A lone tryptophan lies among the helices of LYR motif-containing protein 2 from Neoptera, the target in this study. The binder is a nanobody (VHH), numbered sequentially along its chain. All structures and binding effects described here are computed, and none has been measured.

Target sequence, possibly a single domain: MSEKMPQATMTLKQFMLRQQVLKLYRSFLRAIRDVPDEESRKELLEWARSDFKNNKHHTDEYAIKMLISHGERQLKQLQQNVAFSR

Starting nanobody: QVQLVESGGGLVQAGASLRLSCAASGSIYADVLPEMGWYRQAPGKQRELVAAIRLRLRRTNYADSVKGRFTISRDRAKNMVYLQMNSLKPEDTAVYYCNFEADTYSGDYESWGQGTQVTVSS

Folding the sequences together gives this model.
């Protein structure tokens, strides 16, 4: 599949959603750094990278909002599991 | 959809070992924190957790009654989870069920196998 950007215009709402996705991705990367096991960190990084790449191709605003909501729940669960293992 | 098939059960003497296998069909590594586990149910008793593993974190959790005797493990390439059961006791007699849980896009998802019988004679 081509990785070409959609032509030209991004709505304000689309721009804001994209910024939320990027912020979420960075938050995942920070949480994964706190995972003590190297092999688990590697597997989680590969998951995060793949998940972010797959999701950036979505253009439907409703679908993107649902992915963000699910990702925020996943991040919370990851953060709780990392904190618990300390 | 995830389908689970258990194998490796049987009749053994106390003190023996068995290895249960759970073969998964479908995607079990889509979410960040998928979990698989083994539960058991003896006649007239409630189903109880035996061992669980957070697949990506490789974090394990065991019932007190099996700690030190049972080991759960995963093989991602084969889409398998195993339960190594050592030093088996008659009280380990039960139907053993494999379970998969994940927090998916559309909510919590859970799948169970049909179970495999483990009988430990004294």
């Amino acid at each position: 599949m081509s990785e070409k950007m959609p032509q030209a215009t991004m709505t304000l709402k689309q721009f804001m959603l994209r910024q939320q996705v990027l912020k979420l991705y960075r938050s995942f990367l920070r949480a994964i750094r706190d995972v003590p096991d190297e092999e688990s960190r590697k597997e989680l990084l590969e998951w995060a990278r793949s998940d972010f790449k797959n999701n950036k191709h979505h253009t439907d605003e409703y679908a993107i909002k649902m992915l963000i909501s699910h990702g925020e729940r996943q991040l919370k669960q990851l953060q709780q599991n990392v904190a618990f293992s300390r | 959809q995830v389908q689970l098939v258990e194998s490796g059960g049987g009749l053994v003497q106390a003190g023996a070992s068995l290895r249960l296998s759970c073969a998964a069909s479908g995607s079990i590594y889509a979410d960040v924190l998928p979990e698989m586990g083994w539960y058991r149910q003896a006649p007239g008793k409630q189903r109880e957790l035996v061992a669980a593993i957070r697949l990506r974190l490789r974090r394990t959790n065991y019932a007190d009654s099996v700690k030190g005797r049972f080991t759960i493990s995963r093989d991602r390439a084969k889409n398998m989870v195993y339960l190594q059961m050592n030093s088996l006791k008659p009280e380990d007699t039960a139907v053993y069920y494999c379970n998969f849980e994940a927090d998916t896009y559309s909510g919590d998802y859970e799948s169970w196998g049909q179970g495999t019988q483990v009988t430990v004679s004294s």

The binder's CDR1 meets that tryptophan, W47, and the target's stretch from Q74 to N81. CDR2 and two framework arginines face the acidic region around target E43, while CDR3 lies against target M66, L67, H70 and R73. Each step makes one substitution in the best binder so far, called the reference.

## Step 1: Y105L

Y105, in CDR3, rests on the target's M66, L67 and H70. Compared with the starting design, Y105L produces tighter predicted binding and becomes the reference. Leucine keeps L67 and H70 while releasing M66. This largely nonpolar patch may suit a compact aliphatic group better than a phenol.

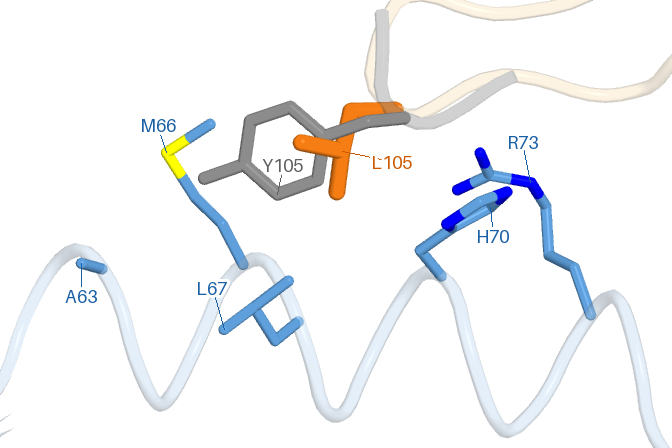
Y105L beside target M66, L67 and H70, with the old side chain gray, the new one orange and target residues blue. Each close-up shows one of several predicted models, with close polar atoms joined by dashes; a bond that most other predictions lack is treated as absent in the text.

## Step 2: Y29N

Y29, in CDR1, only grazes target E43 and W47. With Y29N, predicted affinity stays about where it was, and the reference is unchanged. The backbones of binder N29 and D31 hydrogen-bond to W47, and binder V32 reaches target F28, but backbone bonds from binder A30 and T104 are lost. Gains and losses may cancel.

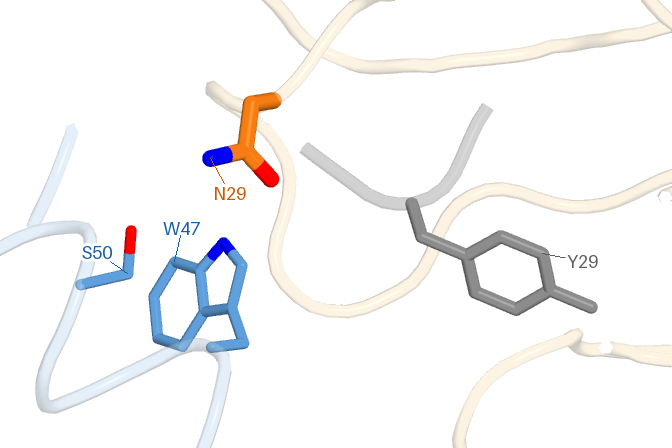
Y29N near target W47 and S50, with the old binder overlaid on the new pose.

## Step 3: D103N

D103, in CDR3, makes a salt bridge to target R73 and a backbone hydrogen bond to target H70. If D103N is introduced, binding is expected to stay about the same, so aspartate remains. Asparagine keeps the backbone bond and exchanges the salt bridge for another hydrogen bond to H70, which suggests that the charge is replaceable.

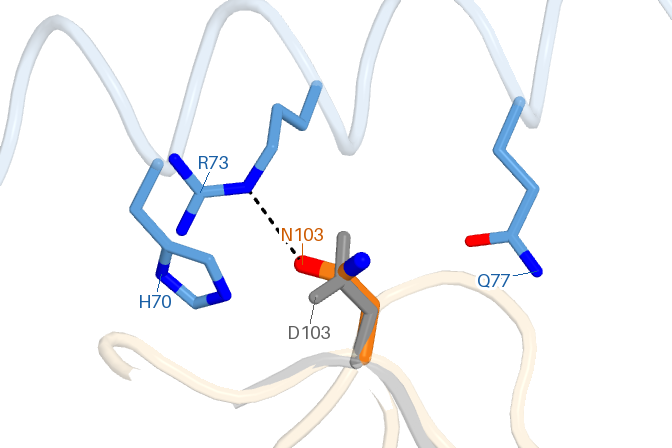
D103N with target H70, R73 and Q77.

## Step 4: R54I

R54, in CDR2, hydrogen-bonds to target N81. R54I produces tighter modelled binding than the reference and is carried forward. Isoleucine scarcely reaches N81, and binder L57 and R58 lose some packing, so the contacts do not explain the gain. Removing a charge from an arginine-rich loop may help it settle.

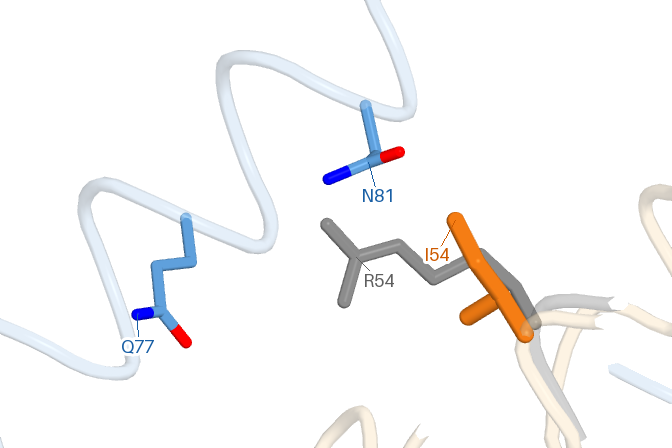
R54I near target Q77 and N81.

## Step 5: T104P

The backbone of T104, in CDR3, hydrogen-bonds to target H70 and R73. With T104P, predicted affinity falls, and threonine stays. Proline makes no lasting contact, while binder D103 loses its bond to H70 and binder L105 leaves target L67. Lacking an amide hydrogen and restricting the backbone, proline probably distorts this part of the loop.

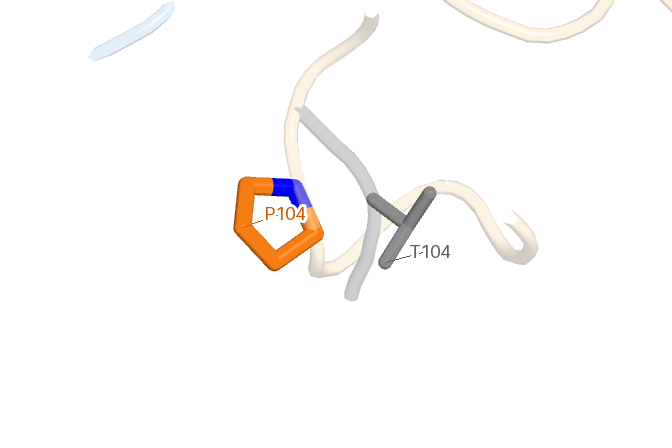
T104P, with the old binder overlaid on the new pose and no target residue near enough to draw.

## Step 6: V32Y

V32, in CDR1, sits against target W47 and Q74. If V32Y is introduced, binding is predicted to weaken sharply, and the substitution is dropped. Tyrosine adds packing on target F28 and A48 and a hydrogen bond to target D51. However, binder A30, D31 and L33 lose contacts with W47, Q74 and N81, respectively. The large ring seems to gain its contacts by displacing its neighbors.

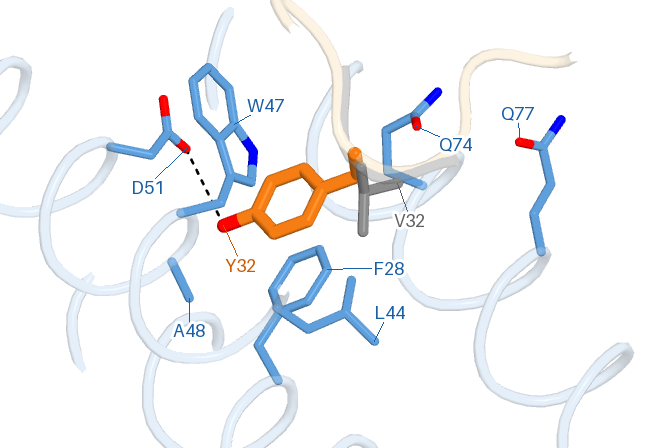
V32Y among target F28, W47, A48, D51 and Q74.

## Step 7: V32P

The same valine, against target W47 and Q74, is now exchanged for proline. V32P produces looser predicted binding than the reference and is set aside. Proline touches both residues, yet binder L33 again loses target N81. Together with the tyrosine result, this suggests that valine helps position the next residue.

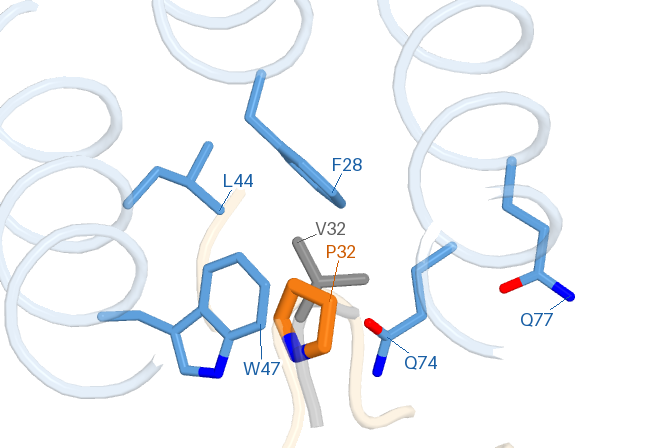
V32P near target F28, W47 and Q74.

## Step 8: Y29F

Binder Y29 still makes only glancing contact with target E43 and W47. With Y29F, computed affinity is essentially unchanged, and the reference stands. Phenylalanine merely brushes W47, so the tyrosine hydroxyl appears to contribute little.

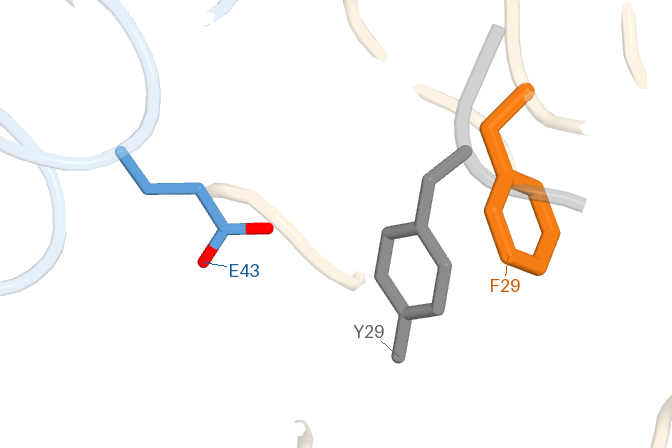
Y29F near target E43.

## Step 9: L57Y

L57, in CDR2, leans on target N81. If L57Y is introduced, binding is expected to weaken greatly, so leucine is retained. Tyrosine packs against target V35, N81, V82 and S85, and hydrogen-bonds to S40, N81 and S85. These richer contacts do not account for the loss, though fitting a bulky, polar-tipped ring here may carry a cost.

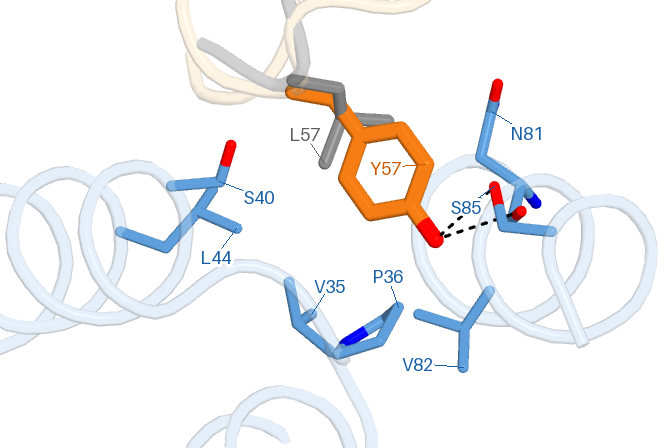
L57Y among target V35, S40, N81, V82 and S85.

## Step 10: A30P

A30, in CDR1, makes a backbone hydrogen bond to target W47. A30P produces predicted binding equivalent to the reference and is not adopted. Proline loses the bond and only skims target W47 and Q74, while binder L57 and R58 gain contacts at target V35 and E39. The bond appears dispensable, or those gains offset it.

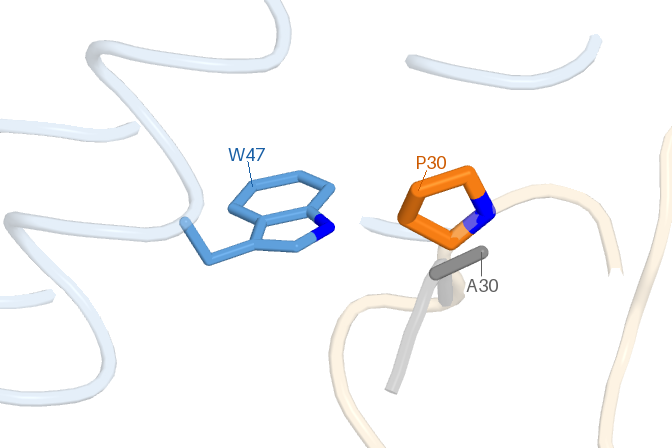
A30P beside target W47.

## Step 11: L33W

L33, in CDR1, nestles against target Q77, L78 and N81. With L33W, predicted affinity falls steeply, and leucine stays. The complex cannot be modelled reliably, so no new contacts can be assigned. The indole may be too large for this space.

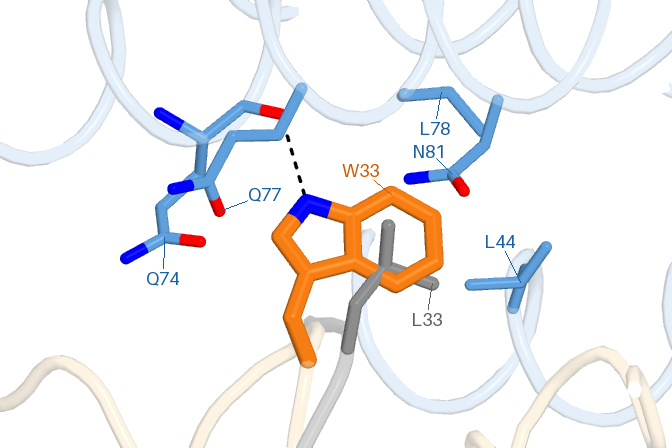
L33W with target L44, Q74, Q77, L78 and N81.

## Step 12: L33R

Arginine next replaces the leucine that lies on target Q77, L78 and N81. If L33R is introduced, binding is predicted to weaken greatly, and the reference holds. Arginine retains only Q77, and binder R59 loses a hydrogen bond to N81. A long, charged side chain is probably a poor partner for the nonpolar L78.

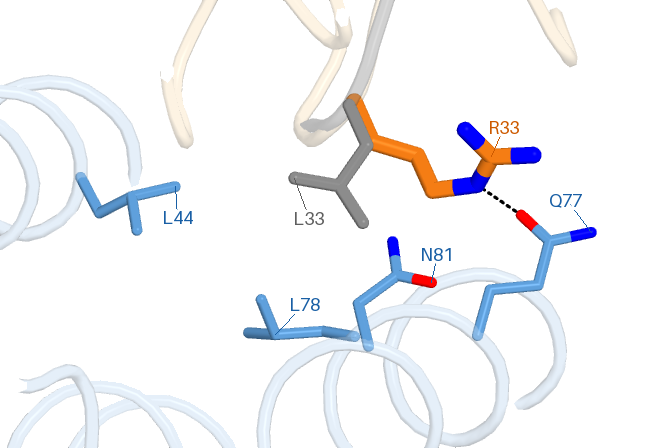
L33R near target Q77, L78 and N81.

## Step 13: T104S

T104 engages target H70 and R73 through its backbone. T104S produces modelled binding equivalent to the reference, which keeps threonine. Serine preserves both hydrogen bonds. Set beside the proline result, this implies that backbone geometry matters more here than the threonine methyl group.

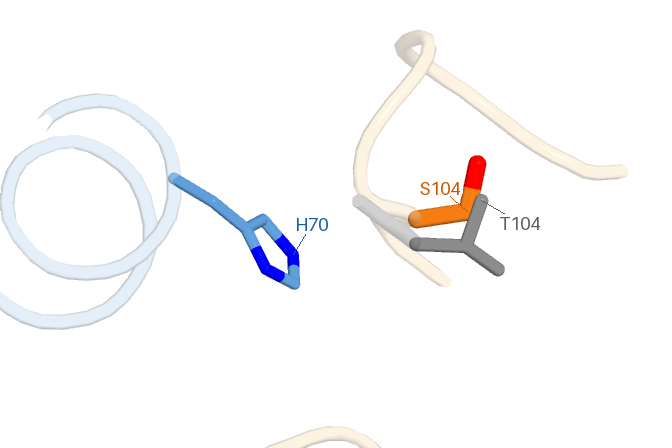
T104S beside target H70.

## Step 14: R58K

R58, in CDR2, forms salt bridges with target D37 and E43. With R58K, predicted affinity holds level, and arginine remains. Lysine pairs with target D37 and E39, and the binder's framework R74 also reaches E39. With several carboxylates close together, either positive side chain can apparently find partners.

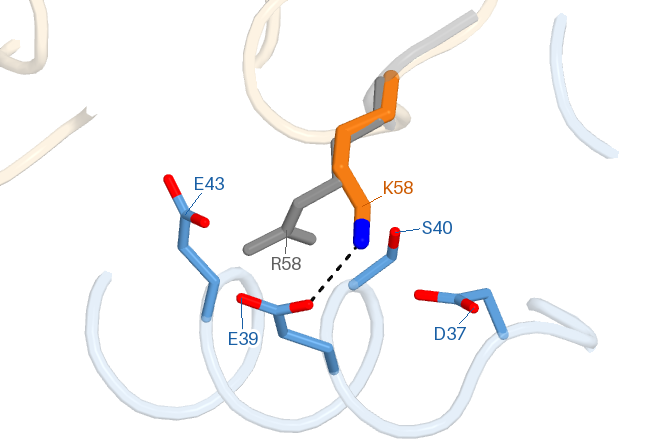
R58K among target D37, E39, S40 and E43.

## Step 15: L33H

Histidine now takes the place of binder L33 against target Q77, L78 and N81. If L33H is introduced, binding is expected to weaken sharply, and the substitution is discarded. Histidine packs on target Q74, Q77 and L78 and hydrogen-bonds to the backbone of Q74 and L78, but loses N81. All three replacements point to a need for leucine's combination of moderate size and nonpolar surface.

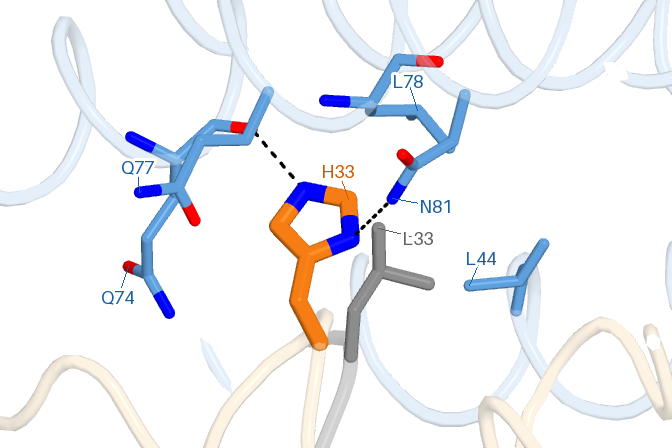
L33H with target Q74, Q77, L78 and N81.

## Step 16: R58G

Binder R58, which bridges to target D37 and E43, here loses its side chain altogether. R58G produces looser predicted binding than the reference and is not kept. Glycine has no persistent contact with the target. Since lysine is tolerated, the missing positive charge is the likely cause, though extra loop flexibility may contribute.

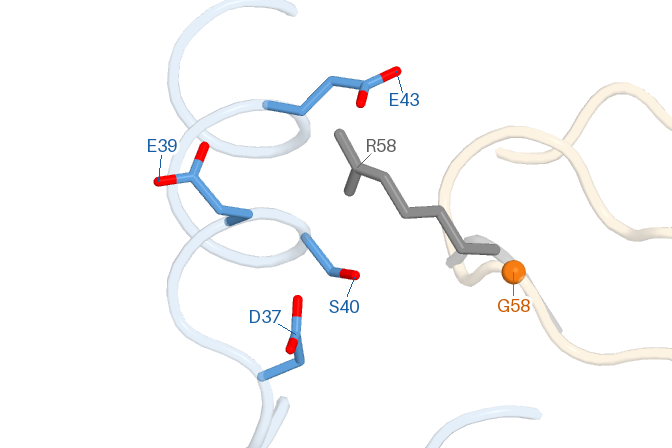
R58G near target D37, E39 and E43.

## Step 17: R59K

R59, in CDR2, lies against target N81 and hydrogen-bonds to both its side chain and its backbone. With R59K, computed affinity stays about where it was, so arginine is retained. Lysine keeps only a side-chain hydrogen bond to N81, which seems sufficient.

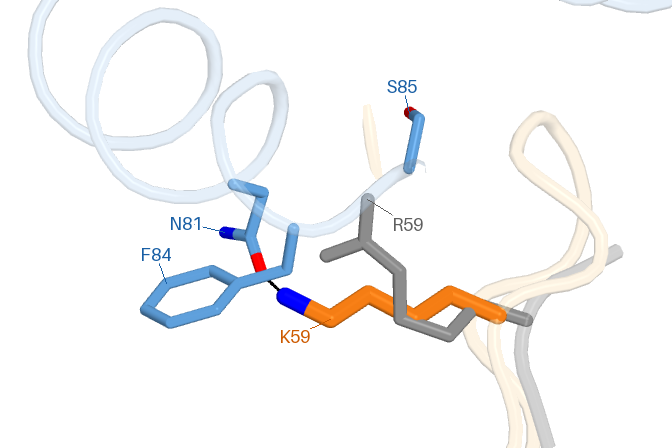
R59K near target N81, F84 and S85.

## Step 18: Y29N

Y29, still only grazing target E43 and W47, is again changed to asparagine, this time with R54I present. If Y29N is introduced here, binding is predicted to improve, and this variant becomes the reference. As in step 2, binder N29 takes over from A30 the backbone bond to W47, and binder V32 reaches target F28. This time binder L57 also regains target V35, and framework R76 forms a salt bridge with target E46, although binder D31 and T104 lose hydrogen bonds. The differing outcomes suggest that this substitution's value depends on its background.

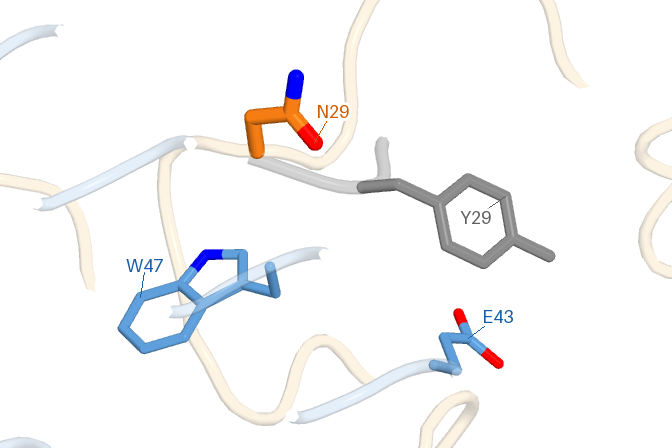
Y29N near target E43 and W47.

## Step 19: L57V

Binder L57 now packs against target V35 and N81, with a backbone hydrogen bond to target S40. L57V produces much looser predicted binding than the reference, so leucine stays. Valine only brushes target S40, L44 and N81, and the backbone bond is gone. With valine apparently too short and tyrosine perhaps too bulky, the site seems to select closely for shape.

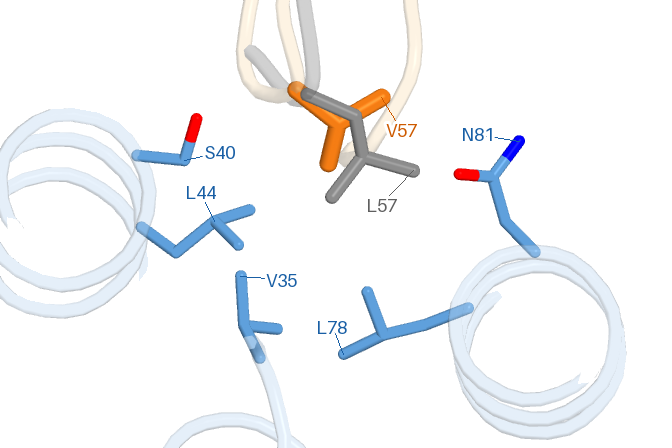
L57V among target V35, S40, L44 and N81.

## The resulting complex

The best design is that of step 18, carrying Y105L, R54I and Y29N. Its predicted binding is far stronger than that of the starting nanobody, and its interface is modelled with confidence.

Final nanobody: QVQLVESGGGLVQAGASLRLSCAASGSINADVLPEMGWYRQAPGKQRELVAAIILRLRRTNYADSVKGRFTISRDRAKNMVYLQMNSLKPEDTAVYYCNFEADTLSGDYESWGQGTQVTVSS

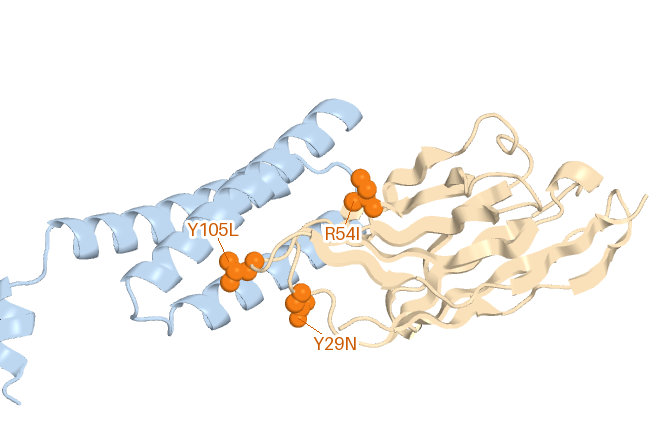
The whole final complex, with the target pale blue, the binder pale orange and side chains that differ from the start as orange spheres.

## What the target asks of a binder

The predictions favor medium-sized aliphatic side chains at the main packing positions: binder V32 against target F28, W47 and Q74; L33 against Q77, L78 and N81; L57 against V35 and N81; and L105 against M66, L67 and H70. They also favor isoleucine over arginine at binder position 54 and, in that background, asparagine at 29, whose backbone bonds to target W47.

The target's acidic region is best met with positive charge, and arginine or lysine serves at binder position 58. Binder R56, R74 and R76 all pair with target E43, though none is varied here. Other polar positions allow some latitude, accepting aspartate or asparagine at 103, threonine or serine at 104, and arginine or lysine at 59.

The predictions weigh against aromatic rings at binder positions 32, 33 and 57, even when they add contacts. They also disfavor arginine at 33, valine at 57, glycine at 58, and proline at 32 or 104.